# Side-chain swaps in a minibinder against ribosomal RNA small subunit methyltransferase G

The target is ribosomal RNA small subunit methyltransferase G.

Target sequence: MFLLTDALQDLGLSLSTQQIDQLLAYTDLIQRWGAVYNLTAIRDREGILRHHLADSLAVVGPLLRRCADLGIPTQSLLDVGSGAGLPGVVVAIACPEIAVDCVDKVAKKAAFVQQVATELELPRLRSLHSRVEALRGQYAVITSRAFASLADFTGCTGHLLREGGVWMAMKGAMPEQEMAALPATVQVREVDKLPVPGVQRCLVWMERHPEA

Starting binder: MRRKVTREELEQMKRDYVQLNLIGFRMFLRMEELGFTEEELEAFKEADDAFNEKMEALLDELDRE

Predicted structure:
């Protein structure tokens, strides 16, 4: 039996009752929309909690710690190709002071995230129906689970990265070949391994090279 | 021959299209609540998918103008 409170304890996260209720309501919305629109391949409640929410919650601690260590304000985050809003919605719930934009080129997925923002009363969560290349804005953190390569991710989103901002790429296994293929304008700062049972998960932190 | 859309016009079309999908979801949910079976809904879901495919292609084309 998966219990969200056990996962939070294992991750060292202290969330309010309201935030826990929001995560559970988000799971309910994924189930309801997934049943109608085939939003995600995993449709059972325990699978959504275990493989979607827990994976996304695992980024919260590293995100806050990294931003504090680098002196980066945590006021704005862009989640590119967010699909059902992962990890963007989870970050918005766990870190309500962070302004989160979830962008997806698929209207049904953008509509779902907009419904989440309204129904869970998350005023700092926005849903953007756009190709990322056409998007305008400046973000302190840009994250994605959707890109095939780190070079594509940073190349497609560089115009959105605020001065001093960082990319946070969610990857499974250590992407050594992808990191070696990065252009000279992008520097890997650190790789965080995430404590996700039974699978490899890591965060690759990147920034513009300070001396191009 | 149509005129080119402005950036603001295109962004409004995208917002309207997201709203159309929100309304569509609510319609499917109501049909399920009324007892429509998955089989009965399938043709409507297929038509909805086909419409969205065309719409996404159009918006993508306009975005590249």
């Amino acid at each position: 039996m998966f219990l969200l409170t056990d996962a939070l304890q294992d991750l060292g996260l202290s969330l309010s009752t309201q935030q826990i209720d929001q995560l559970l309501a988000y799971t309910d919305l994924i189930q309801r929309w997934g049943a109608v629109y085939n939003l995600t391949a995993i449709r059972d409640r325990e699978g959504i909690l275990r493989h979607h929410l827990a994976d996304s919650l695992a980024v919260v601690g590293p995100l806050l710690r990294r931003c504090a260590d680098l002196g980066i304000p945590t006021q704005s985050l862009l989640d590119v190709g967010s699909g059902a809003g992962l990890p963007g919605v989870v970050v918005a719930i766990a870190c309500p002071e962070i302004a989160v934009d979830c962008v997806d080129k698929v209207a049904k997925k953008a509509a779902f995230v907009q419904q989440v923002a309204t129904e869970l009363e998350l005023p700092r969560l926005r849903s953007l129906h756009s190709r990322v290349e056409a998007l305008r804005g400046q973000y302190a953190v840009i994250t994605s689970r959707a890109f095939a390569s780190l070079a594509d991710f940073t190349g497609c989103t560089g115009h959105l990265l605020r001065e001093g901002g960082v990319w946070m790429a969610m990857k499974g296994a250590m992407p050594e070949q992808e990191m070696a293929a990065l252009p000279a304008t992008v520097q890997v700062r650190e790789v965080d391994k995430l404590p996700v049972p039974g699978v490899q998960r890591c965060l690759v932190w990147m920034e513009r090279h300070p001396e191009a | 021959m149509r005129r080119k859309v402005t950036r603001e016009e295109l962004e409004q079309m995208k917002r309207d299209y997201v709203q159309l999908n929100l309304i569509g979801f609510r319609m499917f949910l109501r049909m399920e609540e009324l007892g429509f079976t998955e089989e009965e809904l399938e043709a409507f879901k297929e038509a909805d998918d086909a419409f969205n495919e065309k719409m996404e292609a159009l918006l993508d084309e306009l975005d590249r103008e």

Every structure and every effect on binding described here comes from a computer prediction, and none has been measured.

## K14->Y/D63->Q

Binder K14 grazes target H129 and S130, while binder D63 forms a salt bridge with target R131. Is the K14->Y/D63->Q candidate predicted to bind better or worse than the starting design?

Neither; it is about the same, so the start remains the current lead. Y14 rests against target H129, and Q63 gives up the salt bridge, only brushing target A134. The swaps may offset each other, or both may matter little.

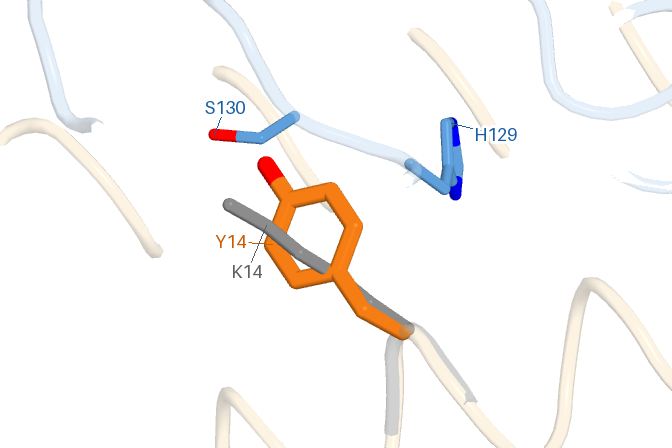
K14->Y beside target H129 and S130, with the old side chain gray, the new one orange and target residues blue. In every panel, a dashed line is a polar contact in that particular model; the text follows the consensus of the predictions, so the two can differ.

## F25->V/K45->R

Binder F25 lies against target W33 and Y37, and binder K45 touches target V36. Is F25->V/K45->R bad news for predicted binding?

No, neither good nor bad, and the lead stays. V25 still meets both aromatic residues, R45 hydrogen-bonds to the target backbone at A35 and V36, and binder L29 reaches V36. These additions might compensate for the missing ring.

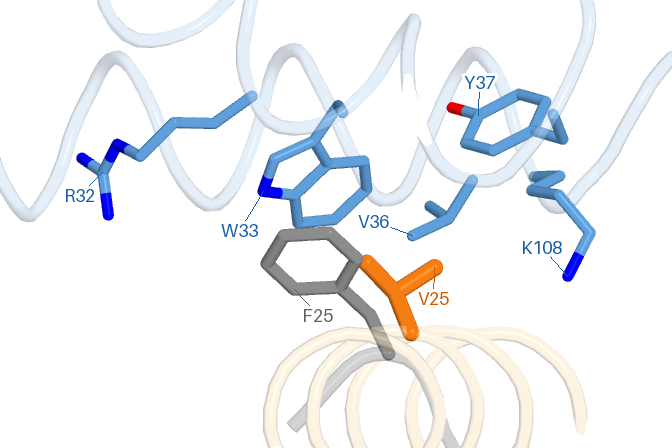
F25->V among target R32, W33, V36, Y37 and K108.

## Y17->L

Y17, on the binder's first helix, contacts target A107 and H129. Should the Y17->L candidate bind worse than the current lead?

No, it is predicted to bind far better and becomes the lead. L17 keeps the contact with target A107, and the backbone of binder K14 gains a hydrogen bond to target H129. The smaller hydrophobic side chain probably lets the helix settle more comfortably.

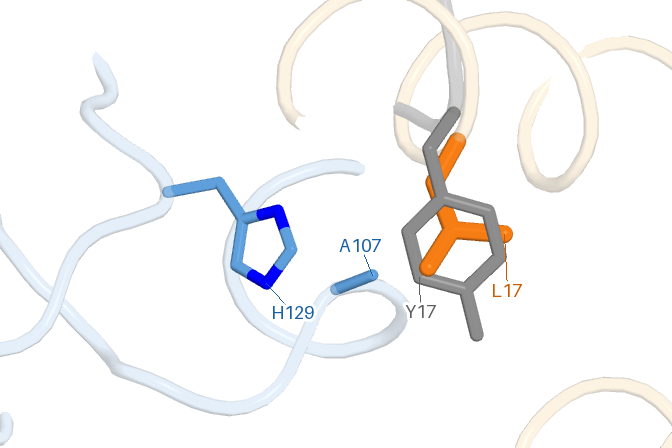
Y17->L beside target A107 and H129.

## L17->G/F25->L

Binder L17 touches target A107, and binder F25 spans target R32, W33, V36 and Y37. What does L17->G/F25->L do to binding strength?

Predicted strength falls sharply, and neither swap is kept. G17 has no stable contact, L25 reaches only target W33 and Y37, and binder K14 stops leaning on target H129. Both swaps remove hydrophobic surface, and glycine may also loosen the helix, but this candidate cannot separate their effects.

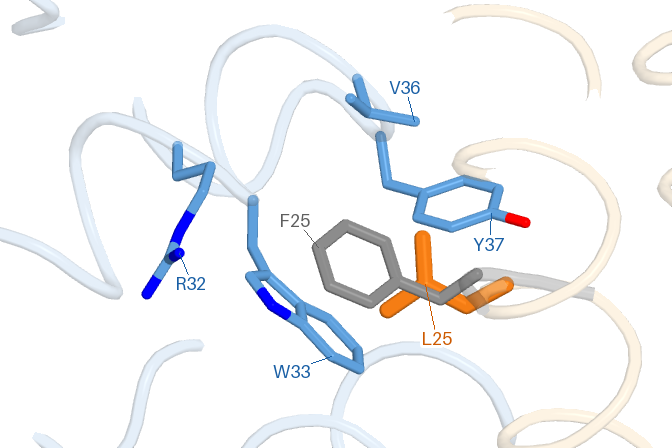
F25->L facing target R32, W33, V36 and Y37.

## N21->K

Binder N21 sits against target K108. If we are choosing a candidate to order, should we expect N21->K to bind better or worse than the current lead?

Far worse; predicted binding drops steeply, and the swap is discarded. The candidate cannot be placed reliably on the target, so its contacts are unknown. Repulsion between the new lysine and target K108 is a plausible cause, as is the extra length.

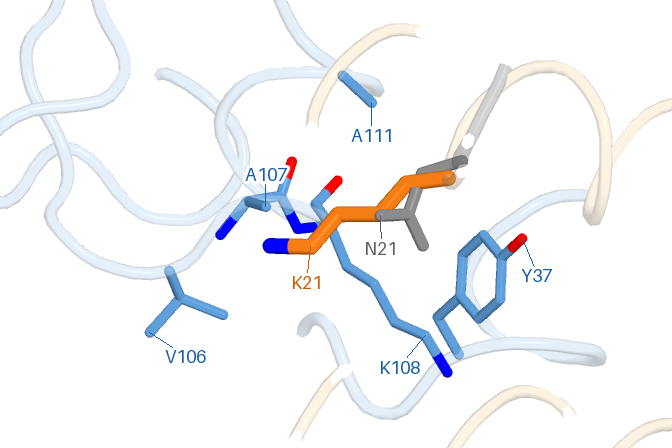
N21->K laid onto the earlier design's pose, near target Y37, A107, K108 and A111.

## L22->I/F28->Y

Binder L22 contacts target W33, A111 and Q115, and binder F28 meets target V36. Does L22->I/F28->Y spell bad news for binding?

No, the prediction is good news, and both swaps enter the lead. I22 nestles against target A111 and Q114, while Y28 stays on V36. Isoleucine branches closer to the backbone and may fit this target helix better, though the pair alone does not show which swap helps.

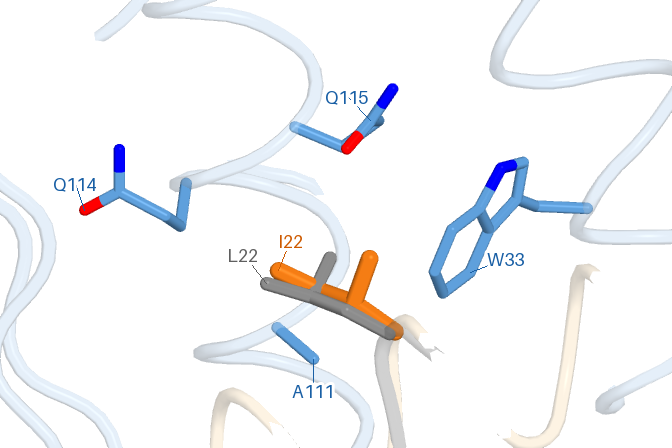
L22->I beside target W33, A111, Q114 and Q115.

## N21->M

In the current lead, binder N21 both touches and hydrogen-bonds to target K108. In deciding what to keep, should we expect N21->M to bind worse?

Yes, it is predicted to be worse, so N21 stays. M21 lies along target A107, K108 and A111 without the hydrogen bond, and binder F25 loses target R32. New contacts from binder K45 and E56 do not make up the difference. Together with the lysine result, this suggests a preference for a short, neutral, polar residue.

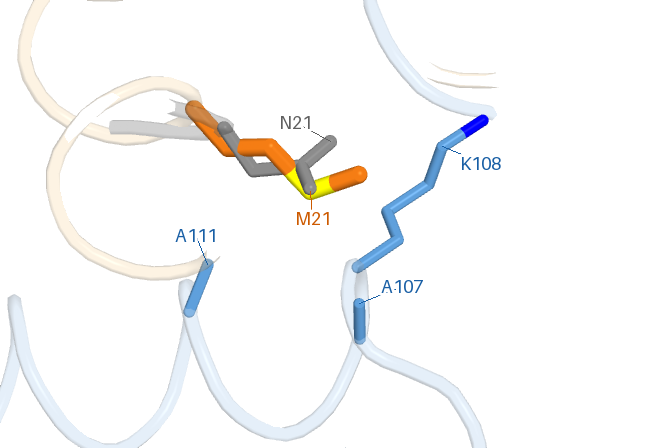
N21->M next to target A107, K108 and A111.

## F25->D/D63->Q

Binder F25 covers target R32, W33, V36 and Y37, and binder D63 pairs with the charge of target R131. How does F25->D/D63->Q affect binding strength?

Computed strength decreases, and the lead is unchanged. D25 keeps target W33, hydrogen-bonds to Y37 and forms a salt bridge with K108, but leaves R32 and V36. Q63 trades target R131 for A134. The new polar contacts apparently cannot repay the combined loss of the ring and the original salt bridge.

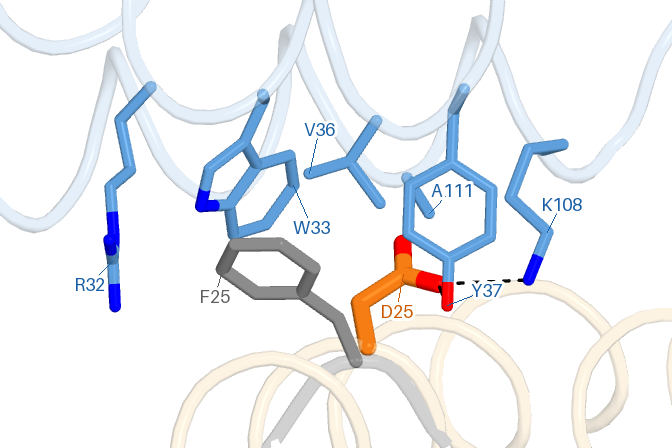
F25->D among target R32, W33, V36, Y37 and K108.

## F25->R

The ring of binder F25 borders the positively charged target R32 as well as W33, V36 and Y37. Does the F25->R candidate bind better or worse than the current lead?

Worse; modelled binding drops, and F25 is retained. R25 still touches target W33 and Y37 and hydrogen-bonds to the backbone of R32, but it brings two positive charges together. That repulsion and the lost V36 contact probably outweigh the new bond. Farther away, binder R7 loses its hydrogen bond to the backbone of target A134.

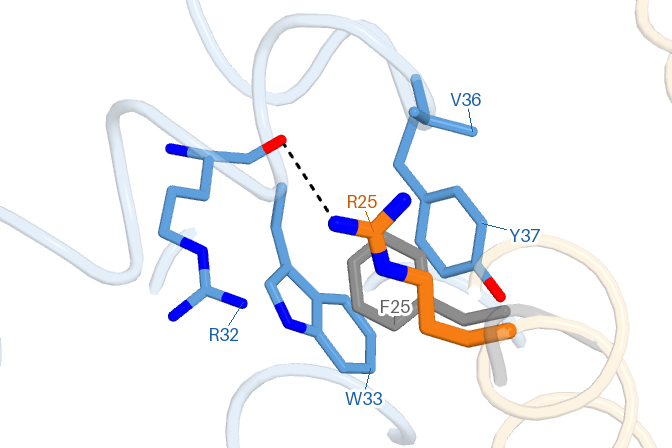
F25->R facing target R32, W33, V36 and Y37.

## I22->W/Y28->L

Binder I22 rests on target A111 and Q114, and binder Y28 on target V36. Is I22->W/Y28->L bad news for binding?

Yes, the prediction is very bad news, and both swaps are dropped. W22 shifts to target Q115 and T118, and L28 to Y37. Binder D49 gains a salt bridge with target K108, but binder N21 loses its hydrogen bond there, and binder F25 loses target R32 and V36. Tryptophan may be too bulky for the site, although L28 could share the blame.

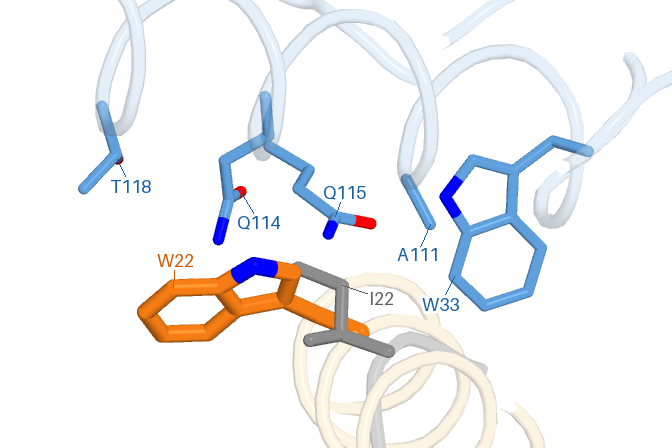
I22->W near target W33, A111, Q114, Q115 and T118.

## Y28->N/L29->Q

Late in the binder's first helix, Y28 touches target V36 and L29 touches target R32. Should the Y28->N/L29->Q candidate bind worse than the current lead?

No, it is expected to bind better, and it takes over as lead. N28 keeps target V36, Q29 only skims R32, and the backbone of binder N21 gains a hydrogen bond to target Y37. Polar side chains may suit this edge of the interface, but neither swap can be credited alone.

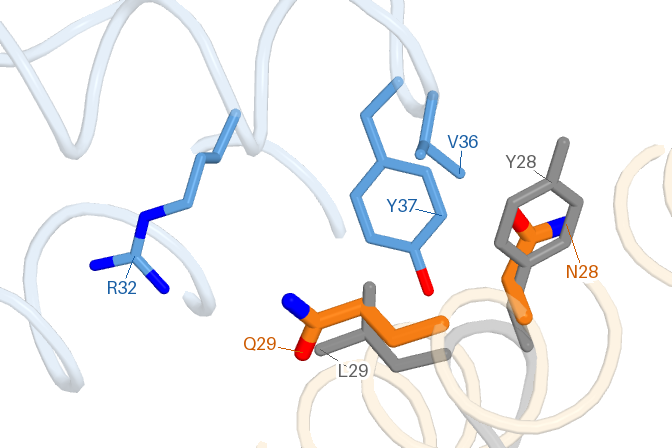
Y28->N/L29->Q beside target R32, V36 and Y37.

## F25->D

Binder F25 now adds a hydrogen bond from its backbone to target Y37, while still covering R32, W33, V36 and Y37. What is the impact of F25->D alone on binding strength?

Predicted strength decreases greatly, so the lead stands. No dependable bound arrangement emerges. A small, charged aspartate is costly to strip of water and probably a poor match for this largely hydrophobic patch.

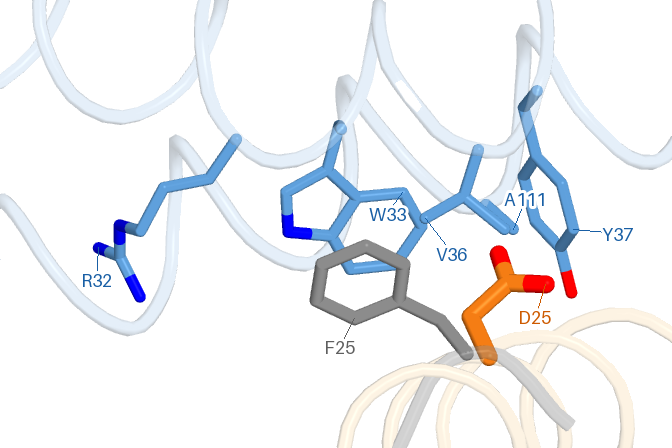
F25->D laid onto the earlier design's pose, near target R32, W33, V36 and Y37.

## I22->Y

Binder I22 fits against target A111 and Q114. Would the I22->Y candidate bind better or worse than the current lead?

Much worse, by prediction, and the swap is set aside. Y22 reaches only target Q115, and binder F25 loses target R32, which binder Q29 picks up. Like tryptophan, tyrosine leaves target A111 and Q114, suggesting that a large ring does not fit there.

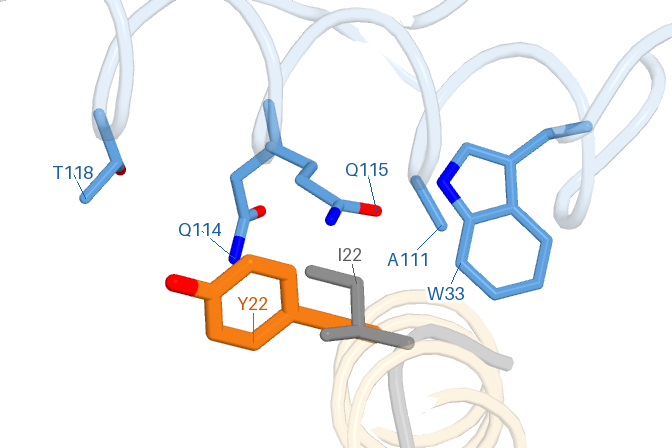
I22->Y near target W33, A111, Q114, Q115 and T118.

## E56->L

E56, on the binder's second helix, touches target A107 and hydrogen-bonds to its backbone and to target H129. Is E56->L bad news for binding?

Yes, computed binding is far weaker, and E56 stays. L56 contacts only target K105. A leucine side chain cannot form hydrogen bonds, so the swap likely removes a polar anchor.

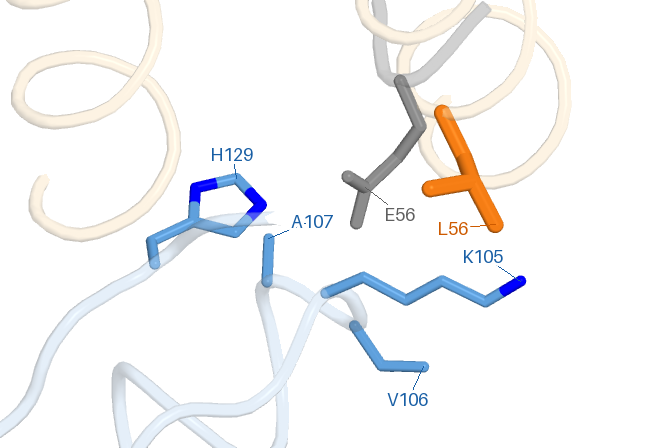
E56->L beside target K105, V106, A107 and H129.

## F25->L

Binder F25 sits against the rings of target W33 and Y37, with R32 and V36 alongside. Should F25->L, on its own, bind worse than the current lead?

Yes, it is predicted to be far worse and is not kept. Its position on the target is too uncertain for contacts to explain the loss. Hydrophobic character alone seems insufficient in this lead; the tolerated valine comes with K45->R and an earlier background.

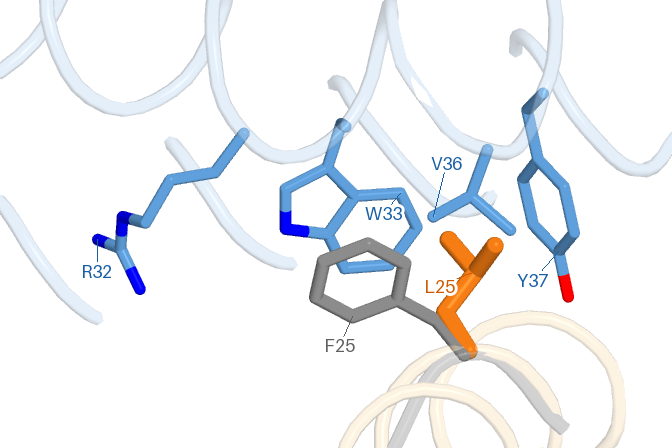
F25->L laid onto the earlier design's pose, facing target R32, W33, V36 and Y37.

## I22->L

Binder I22 contacts target A111 and Q114. What happens to binding strength when I22->L restores the starting residue?

Modelled strength decreases steeply, and I22 remains. L22 keeps target A111 but exchanges Q114 for Q115. Binder V18 loses target A110, and the backbone of binder N21 loses its bond to target Y37. Since leucine and isoleucine are isomers, shape is the likely cause, which supports a role for I22 in the earlier paired gain.

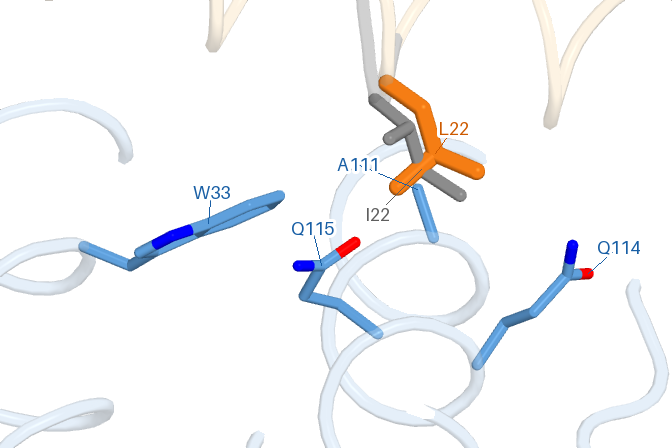
I22->L beside target W33, A111, Q114 and Q115.

## V18->A

Binder V18 is tucked among target A110, A111, Q114 and H129. Does the V18->A candidate bind better or worse than the current lead?

Worse; predicted binding drops, and V18 is kept. A18 touches only target A111, and binder I22 slips from target A111 and Q114 to Q115. Alanine probably underfills the site, disturbing its neighbor's fit too.

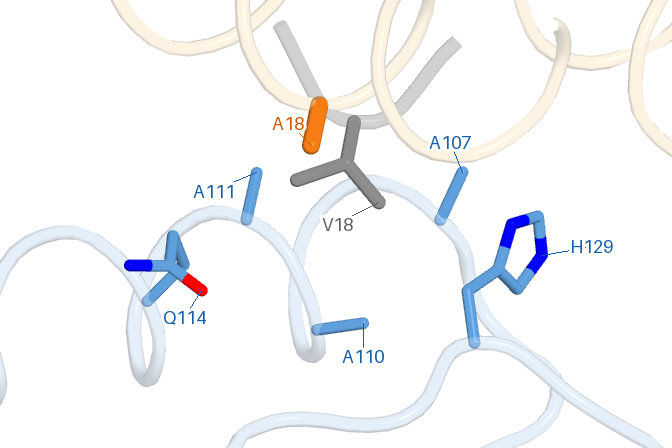
V18->A among target A107, A110, A111, Q114 and H129.

## What the target wants from a binder

The best design carries Y17->L/L22->I/F28->N/L29->Q and is predicted to bind far better than the start, with a confidently modelled interface.

Final binder: MRRKVTREELEQMKRDLVQLNIIGFRMNQRMEELGFTEEELEAFKEADDAFNEKMEALLDELDRE

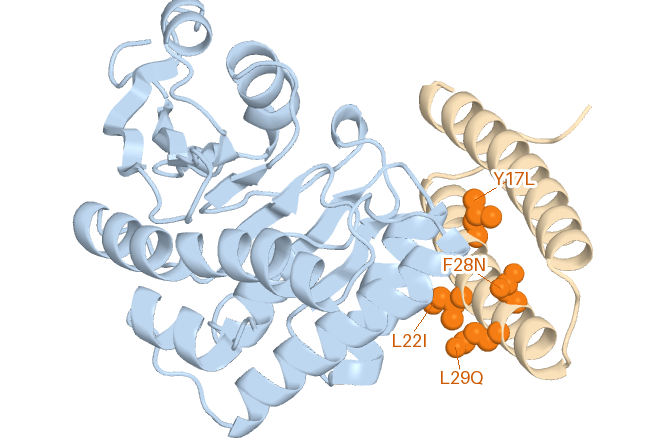
The final complex, with the target pale blue, the binder pale orange and side chains that differ from the start as orange spheres.

The predictions favor compact hydrophobic side chains on the binder's first helix: leucine at 17, valine at 18 and isoleucine at 22, together facing target A107, A110, A111, Q114 and H129. They favor phenylalanine at binder position 25, across target R32, W33, V36 and Y37, and asparagine at binder position 21, beside target K108. Binder positions 28 and 29 do well as a polar pair.

On the second helix, the predictions favor glutamate at 56, hydrogen-bonded to target H129 and the A107 backbone. Binder D48 and D63 form salt bridges with target K108 and R131, respectively, though no candidate isolates their value.

The binder swaps that the predictions discourage are large rings or leucine at 22, tyrosine at 17, alanine at 18, long side chains at 21, charged residues or leucine at 25, and a hydrophobic replacement such as leucine at 56.